Interviewer: The starting design is an antibody Fv, and its target is a flavodoxin domain-containing protein from Corynebacterium, possibly just one domain of it.

Target: MVSVFYASFYGSTKQYADALAAHFGVVPQEISDSSASLIDASTADPVDIVAPIHGPTHPGVKLITELPEDVVRRRPIVLATVGMTLEHVAYDQDPTGRLLGDRASFIHRFYLSGRLFYSELNRKHRNIMKGVVTAMKMMRSGGENERMMIETYRKDVDRVDLSKLEPVAAWVGNNT

Starting design: VH: EVQLVESGGVLVKPGGSLKLSCAASGFNFKYYPMSWVRQTPEKRLEWVATITPTGNLKYYTDDVKGRFTVSRDNARNNLFLQMSHLRSEDTGIYYCSRQNLLKYLGFWGRGTTLTVSS VL: DIQMTQSPTSLSVSVGETVTITCRISENIKYSLAWYQQKEGKSPQLLVYAASNLADGVPSRFSGSGSGTQYSLKINSLQSEDFGNYYCQHGLNYPLTFGGGTKVEIK

Predicted complex (target, then binder):
């Protein structure tokens, strides 16, 4: 059966994970230190990982890095990254491709729009976002993504769109 | 390409039983929820049942609960609808469909016609 | 059960006209709406999912819009192959329900 793993700081990633798991008729599993040991190569069933990125922190990439090499080579693996970068920019830049290093060629990647409620950020994430937006303001002539991030700074924005899981579900269902 | 082919629809008397089949090809059947939808003679569409990819969860419209059972054989790519205690209101064209995420029906079979009449 | 009311029940139109079909729903379905086309003698085919996304192969003259409890399907410059029945369907939760249909026919 398909496996669904997730990490969620503020809830939008769990929304995506729950919808994907319900489609496949499975229970989504929260990523923990033991998650890599739960995933073995006894089957070729797909593994779906839905996780956010906040600055340098990407628990989905961390899980993939911890997987045994035989798992990575045998099982179809999807990494769906949830964040606030505009969808087309995220696909063009493919930032998790660089984070995955040598494993990138085994991991099919998606980028999904999330929710950023500045009123709910912890101090670490609030400070990261302050630095990011300050740097973007210094460039001002930056692209569409930088303009969007500046315009939404300190606002509560919800861009979750579950329809963006359709290509994810289609890839998982068709590529095994 | 995705193909869904229903069979087994015939004329049956009220109170009778019948098993419909749907043969699936062109996709990894075991990873998709599958649905039955019927179309009445008045051209209304009515969702009948959905079964999860593993078969561990099954959902039915209220008026068929206890009379209809959806099932699947993932080794042979077949979907089934076992029907009993058939009523004239069950008359229609029965479509097999592959259910997509967010519960829309992206692919439909050709349909098989069930008539329940004295 | 979520109630779905389609209007109009039927349309008599000419090739080239613009058509709008409306689906009203008894509760907020959060964009979980699909539109289907059924040509005479054929099975239904998906046109639009998640309120506004065109299914693969659907011509750009079709568009879906709306939110909350009201959604519309628009056909710009209707073609002869567009005649048939149109249905809305919600996917918010089980049971799934369909609108009553709209017949689009030649004037």
């Amino acid at each position: 059966m398909v496996s669904v793993f997730y990490a969620s700081f503020y809830g939008s990633t769990k929304q995506y994970a729950d919808a994907l798991a319900a489609h496949f008729g499975v229970v989504p599993q929260e990523i923990s230190d033991s998650s890599a040991s739960l995933i073995d190569a006894s089957t070729a069933d797909p593994v779906d990982i839905v996780a956010p990125i906040h600055g340098p922190t990407h628990p989905g990439v961390k899980l993939i890095t911890e997987l045994p090499e035989d798992v990575v080579r045998r099982r179809p693996i999807v990494l769906a990254t949830v964040g606030m970068t505009l969808e087309h920019v995220a696909y063009d830049q493919d930032p998790t491709g660089r984070l995955l290093g040598d494993r990138a060629s085994f991991i099919h990647r998606f980028y999904l729009s999330g929710r950023l409620f500045y009123s709910e950020l912890n101090r670490k994430h609030r400070n990261i976002m302050k630095g990011v937006v300050t740097a973007m303001k210094m460039m001002r002539s930056g692209g569409e993504n930088e303009r969007m991030m500046i315009e939404t700074y300190r606002k509560d924005v919800d861009r979750v769109d579950l329809s963006k899981l359709e290509p994810v579900a289609a890839w998982v269902g068709n590529n095994t | 390409e995705v193909q869904l082919v229903e069979s087994g629809g015939v004329l049956v008397k009220p109170g009778g039983s019948l098993k419909l089949s749907c043969a699936a090809s062109g996709f990894n059947f075991k990873y998709y929820p599958m649905s039955w939808v019927r179309q009445t003679p008045e051209k209304r569409l009515e969702w009948v049942a959905t079964i999860t990819p593993t078969g561990n969860l099954k959902y039915y419209t209220d008026d068929v609960k206890g009379r209809f059972t959806v099932s699947r054989d993932n080794a042979r790519n077949n979907l089934f609808l076992q029907m009993s205690h058939l009523r004239s209101e069950d008359t229609g064209i029965y479509y097999c469909s592959r259910q997509n995420l967010l519960k829309y029906l992206g692919f439909w079979g050709r349909g098989t016609t069930l008539t329940v009449s004295s | 059960d979520i109630q779905m009311t389609q209007s109009p029940t039927s349309l008599s139109v000419s090739v080239g006209e613009t058509v709008t079909i409306t689906c009203r729903i008894s509760e907020n379905i959060k964009y979980s709406l699909a539109w289907y086309q059924q040509k005479e003698g054929k099975s239904p085919q998906l046109l639009v999912y998640a309120a506004s996304n065109l299914a693969d192969g659907v011509p750009s003259r079709f568009s879906g819009s709306g939110s909350g409890t009201q959604y519309s399907l628009k056909i710009n410059s209707l073609q002869s192959e567009d005649f048939g029945n149109y249905y809305c369907q919600h996917g918010l939760n089980y049971p799934l329900t369909f609108g009553g249909g709209t017949k689009v026919e030649i004037k």

How does the Fv sit?

Designer: Mostly through VH, across the target's helices around His23 and Glu166 and the neighboring loops. Numbering is sequential along each chain. The structures are computed, and every binding outcome is inferred from them without measurement.

In CDR-H3, VH Leu101 nestles against target Leu20, His23, Leu165 and Ala169, while VH Leu102 covers Leu162 and Ser163. Target Glu166 hydrogen-bonds to VH Asn100, VH Tyr104 and the backbone of VH Leu101. In CDR-H1, VH Tyr31 lies among target Val2, Phe24, Pro46, Gly173 and Thr176 and hydrogen-bonds to Asp45. CDR-H2 meets target Phe24 and Gly25. This design is our reference until a variant outranks it.

Interviewer: What happens with VH N28I and N56H?

Designer: The variant ranks far worse. VH Asn28 hydrogen-bonds to target Thr176 and the Gly173 backbone, and VH Asn56 to the Gly25 backbone. In the variant the Fv sits differently, with Ile28 making no lasting contact and His56 only grazing target Asp92. The lost bonds may matter, but the edits cannot be judged separately.

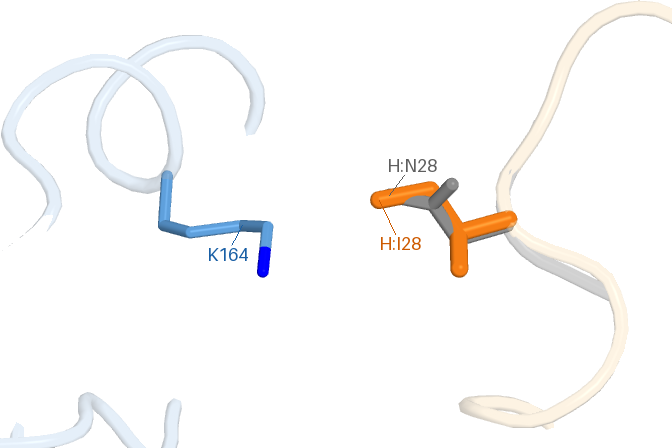
VH N28I near target Lys164, with the old binder laid onto the new pose; close-ups show the old side chain gray, the new one orange and target residues blue. Only one of the repeated predictions is pictured each time, with dashes for its possible hydrogen bonds; a bond that most other predictions lack is treated as absent in the text.

Interviewer: And VH P53H with L101F?

Designer: They are predicted to weaken binding greatly, and no reliable placement emerges. In the reference, VH Pro53 rests against target Phe24 and VH Leu101 fits between the helices. Histidine removes proline's backbone constraint, and phenylalanine brings a broad, rigid ring; either might disturb the fit.

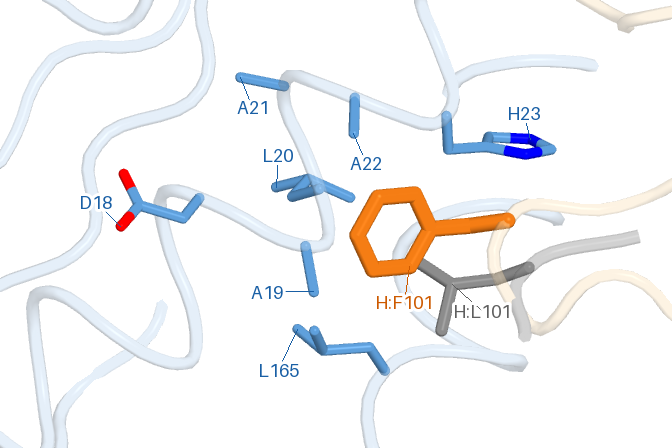
VH L101F overlaid on the earlier design's pose, near target Ala19, Leu20, His23 and Leu165.

Interviewer: What about VH F27G with VL Y49R?

Designer: Predicted affinity falls sharply, and the pose becomes uncertain. VH Phe27 only brushes target Asn174, but an aromatic residue here commonly supports CDR-H1, which glycine could loosen. The other edit removes the VL framework tyrosine lying against target Glu166.

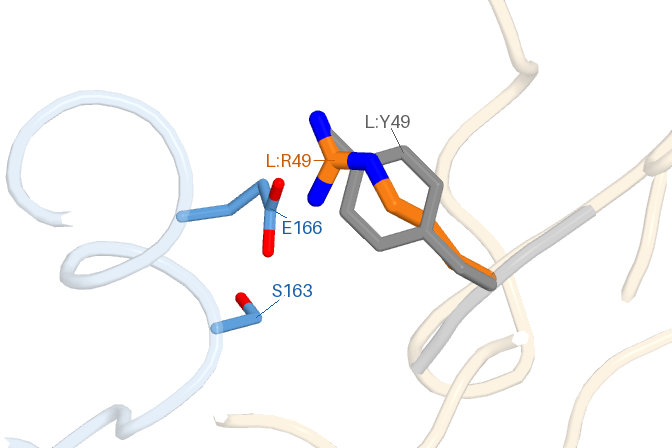
VL Y49R overlaid on the earlier design's pose, beside target Ser163 and Glu166.

Interviewer: How do VH Y31M and L101A fare?

Designer: Far worse than the reference, with no dependable pose. Methionine lacks the hydroxyl that VH Tyr31 offers target Asp45, and alanine is too short to fill the space VH Leu101 occupies. Both main packing sites probably suffer.

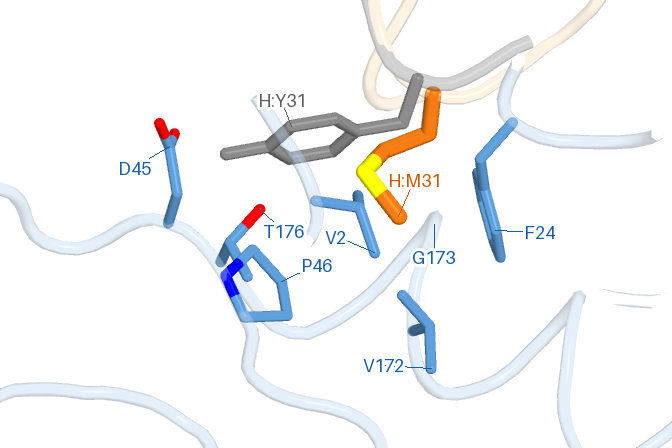
VH Y31M overlaid on the earlier design's pose, among target Val2, Phe24, Asp45, Pro46 and Thr176.

Interviewer: Suppose we combine VH N56G and VL A55E.

Designer: That is computed to be strongly unfavorable, leaving the placement unresolved. Glycine gives up VH Asn56's hydrogen bond to target Gly25 and adds flexibility. VL Ala55, in CDR-L2, has no consistent target contact to lose, so the contacts say little about why the drop is so large.

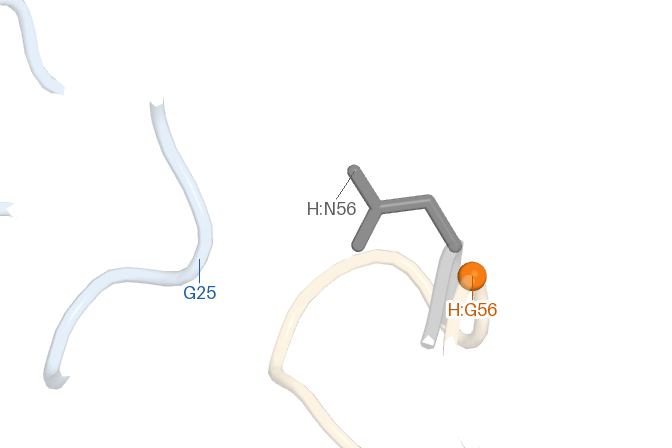
VH N56G beside target Gly25.

Interviewer: What do VH F27W and T54N do?

Designer: This variant ranks better and becomes the reference. The contacts do not explain why. VH Trp27 skims target Asn174 as phenylalanine does, and VH Asn54, like threonine, only grazes Met1 and Gly25. VH Tyr32 even loses its hydrogen bond to target Asn174, and VL Tyr49 eases away from Glu166. Better support for the loops is possible, but neither edit can take the credit alone.

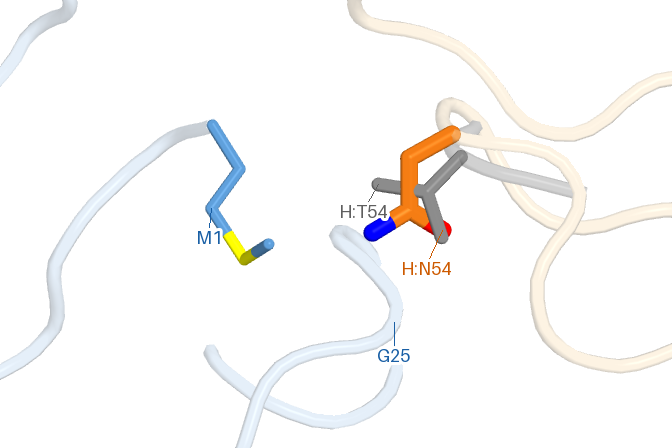
VH T54N beside target Met1 and Gly25.

Interviewer: How does VH Y31W with VL Y49R compare?

Designer: It is predicted to bind more weakly. VH Trp31 keeps much of tyrosine's packing and reaches target Met1, but hydrogen-bonds to Thr176 instead of Asp45. VL Arg49 forms a salt bridge with target Glu166, while VH Asn100 and the VH Leu101 backbone lose their bonds to it. An attractive new charge pair may simply displace existing partners.

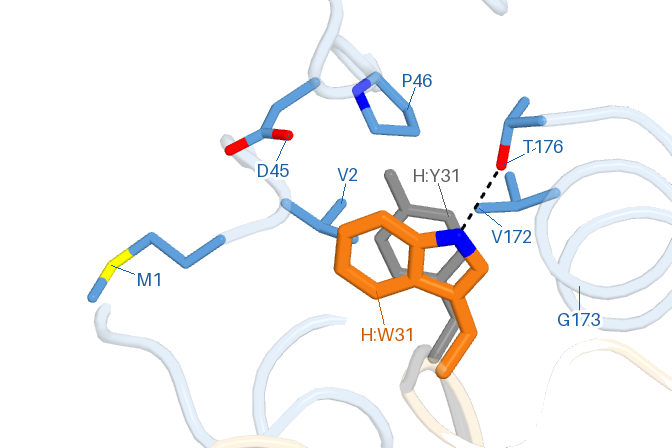
VH Y31W among target Met1, Val2, Asp45, Pro46 and Thr176.

Interviewer: And VH Y31L with P33S, both in CDR-H1?

Designer: The pair ranks far worse and yields no trustworthy pose. Leucine stays hydrophobic but cannot hydrogen-bond to target Asp45. Serine replaces the proline ring resting against target His23, which could cost both packing and loop rigidity.

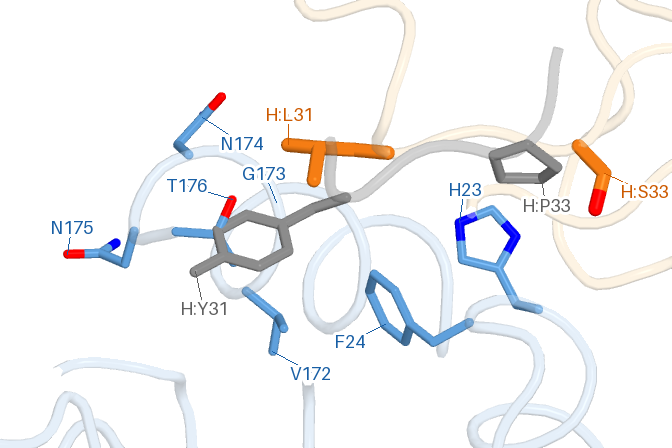
VH Y31L and P33S with target His23, Phe24, Gly173 and Thr176.

Interviewer: In CDR-H3, what about VH N100F and L101I?

Designer: Predicted affinity falls. VH Ile101 preserves leucine's contacts with target Leu20, His23 and Leu165, along with the backbone bond to Glu166. VH Phe100 lies against that glutamate but cannot hydrogen-bond as asparagine does. A nonpolar ring beside a carboxylate is a plausible cost, though isoleucine's different branching could contribute.

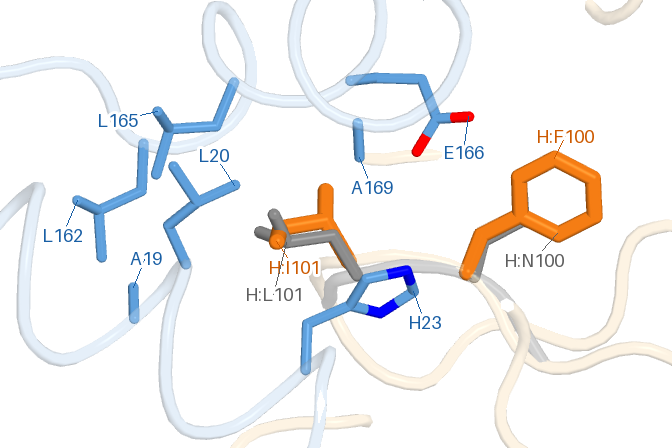
VH L101I and N100F with target Leu20, His23, Leu165 and Glu166.

Interviewer: What comes of VH N56K and VL Y49E?

Designer: A large predicted weakening of binding. VH Lys56 loses the bond to target Gly25 and only brushes Met1. VL Glu49 puts a negative charge near target Glu166, whose hydrogen bonds to VH Asn100 and Tyr104 disappear, along with the tyrosine's packing. Repulsion is a reasonable suspect.

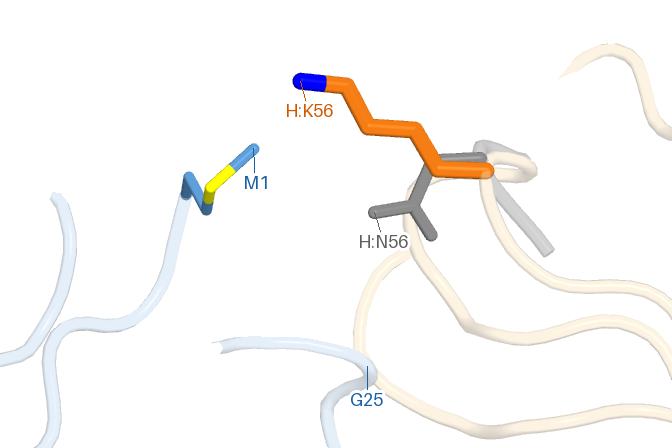
VH N56K near target Met1 and Gly25.

Interviewer: How about VH N100Y with L102F?

Designer: They are computed to be highly unfavorable, and the Fv finds no clear position. The reference has VH Asn100 bonded to target Glu166 and VH Leu102 against Leu162 and Ser163. Adding aromatic rings at both places may crowd the loop against this helix.

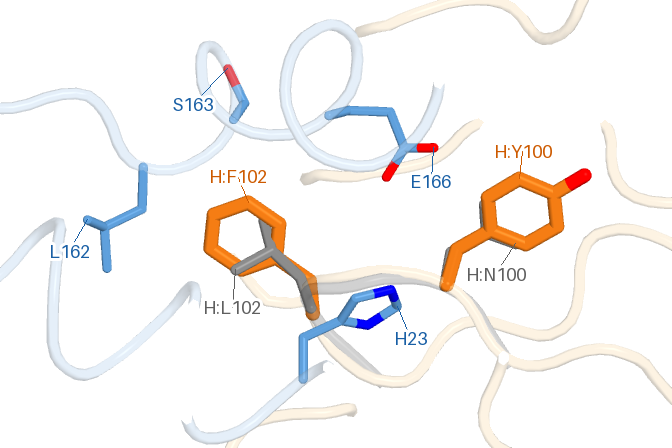
VH L102F and N100Y with target His23, Leu162, Ser163 and Glu166.

Interviewer: And VH N56I with VL S32Y?

Designer: The variant is predicted to bind more tightly, so it becomes the reference. In CDR-L1, VL Ser32 has no stable contact, whereas tyrosine reaches target Leu162, plausibly covering more of its hydrophobic surface. VH Ile56 only grazes target Met1 and gives up the Gly25 backbone bond, but VH Asn54 now supplies one. VH Asn100 loses its bond to target Glu166, so that bond appears dispensable here. Neither edit is isolated.

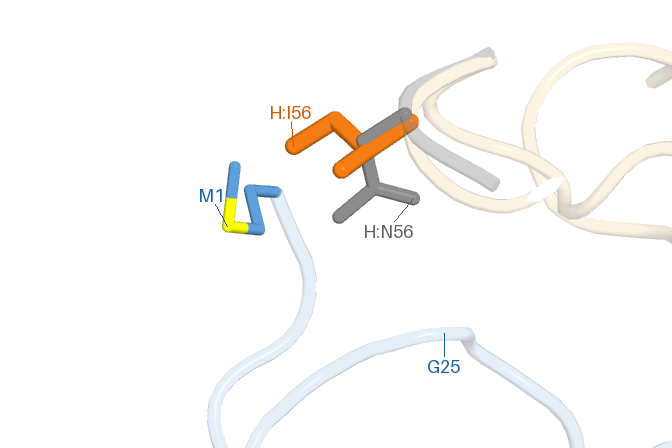
VH N56I near target Met1 and Gly25.

Interviewer: Where does VH N28H with L101R land?

Designer: It ranks far worse, without a credible pose. Histidine replaces the asparagine bonded to target Thr176. Arginine brings a charge to the place where VH Leu101 meets target Ala19, Leu20, His23 and Leu165. Burying it there is probably costly, even with Glu166 nearby.

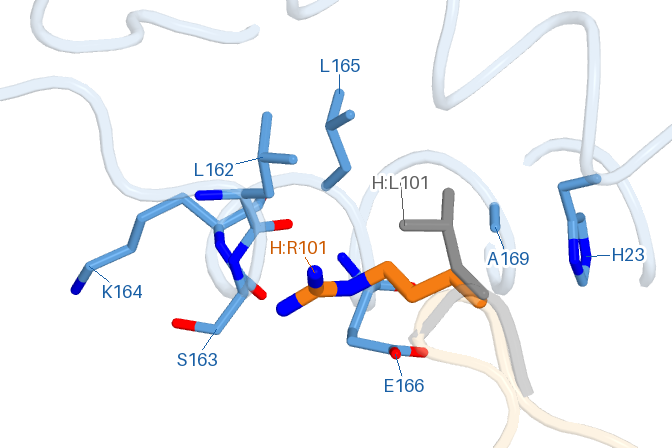
VH L101R overlaid on the earlier design's pose, near target His23, Leu165, Glu166 and Ala169.

Interviewer: What if VH Y31L is paired with L101M?

Designer: Predicted affinity falls steeply. VH Met101 retains leucine's contacts and adds packing with target Glu166 and Ala169. However, VH Leu31 loses target Val2, Thr176 and the Asp45 bond, touching Pro46, Val172 and Gly173 instead. The pose shifts, and the VH Leu102 backbone loses a bond it makes to Glu166 in the reference. Extra contacts at one site need not improve the whole interface.

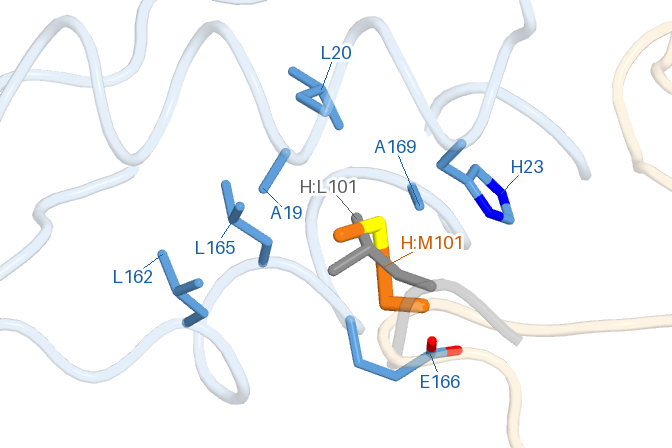
VH L101M among target Ala19, Leu20, His23, Leu165, Glu166 and Ala169.

Interviewer: What is the result for VH P53Q and N100A?

Designer: The variant is predicted to bind much more weakly, and its pose is unsettled. Glutamine replaces the compact proline against target Phe24. VH Asn100 now only skims target His23 and Glu166, so alanine removes little direct contact. Either original residue may help shape its loop.

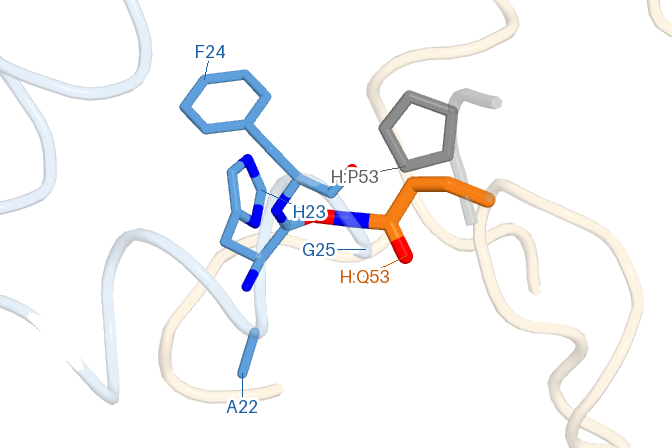
VH P53Q with target Ala22, His23, Phe24 and Gly25.

Interviewer: And VH Y31D with L101F?

Designer: These rank far worse too, with no convincing placement. Aspartate strips away VH Tyr31's ring and could repel target Asp45. Phenylalanine may again be too bulky for the space VH Leu101 fills, though it never appears without a second edit.

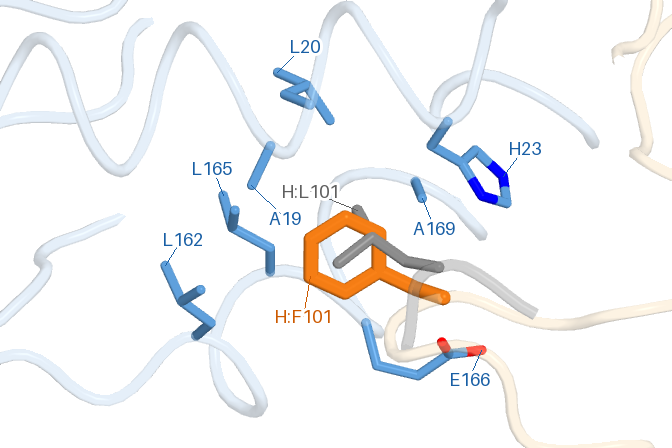
VH L101F among target Ala19, Leu20, His23 and Leu165.

Interviewer: How do VH N28R and Y104H compare?

Designer: They rank about the same, so the reference stays. VH Arg28 lies along target Gly173 and Thr176 without asparagine's hydrogen bond. VH His104 stays against target Glu166 without tyrosine's bond, and VL Tyr32 loses its packing with Leu162. These contacts seem negotiable, although gains and losses could be cancelling.

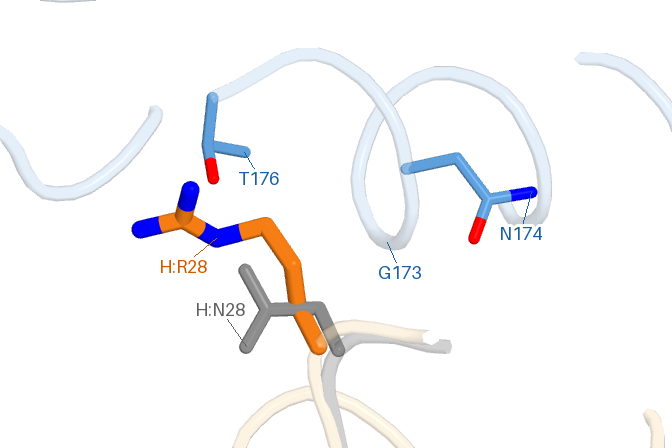
VH N28R beside target Gly173, Asn174 and Thr176.

Interviewer: Which design comes out best overall?

Designer: The one carrying VH F27W, T54N and N56I with VL S32Y. It ranks far better than the start, and its interface is predicted with confidence.

Final design: VH: EVQLVESGGVLVKPGGSLKLSCAASGWNFKYYPMSWVRQTPEKRLEWVATITPNGILKYYTDDVKGRFTVSRDNARNNLFLQMSHLRSEDTGIYYCSRQNLLKYLGFWGRGTTLTVSS VL: DIQMTQSPTSLSVSVGETVTITCRISENIKYYLAWYQQKEGKSPQLLVYAASNLADGVPSRFSGSGSGTQYSLKINSLQSEDFGNYYCQHGLNYPLTFGGGTKVEIK

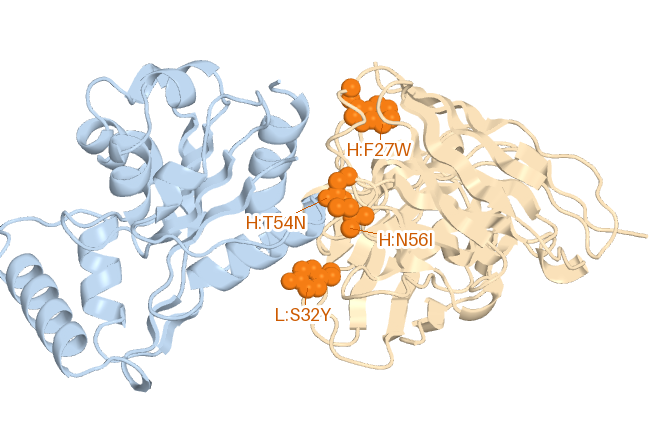
The final complex, with the target pale blue, the binder pale orange and side chains that differ from the start as orange spheres.

Interviewer: So what does this target want from a binder?

Designer: The predictions favor keeping the central contacts and making changes at the edges. At VH 31, they favor tyrosine, with a ring for target Val2, Pro46 and Gly173 and a hydroxyl for Asp45. At VH 101 and 102, they favor leucines against the helices, with backbones free to hydrogen-bond to target Glu166. The prolines at VH 33 and 53 suit target His23 and Phe24. Every variant replacing any of these ranks worse, although edits always come in pairs, so individual effects remain inferences.

Around that core, the best design has tryptophan at VH 27, an asparagine at VH 54 bonding to the target's Gly25 backbone, and isoleucine at VH 56. VL Tyr31 bonds to the backbone of target Leu162, and VL Tyr32 covers that residue. VH 28 and 104 show some tolerance for other polar side chains.

The predictions argue against charge or a large size change at VH 101, losing the tyrosine at VH 31, aromatic bulk at VH 100, and charged residues at VL 49, especially an acid facing target Glu166.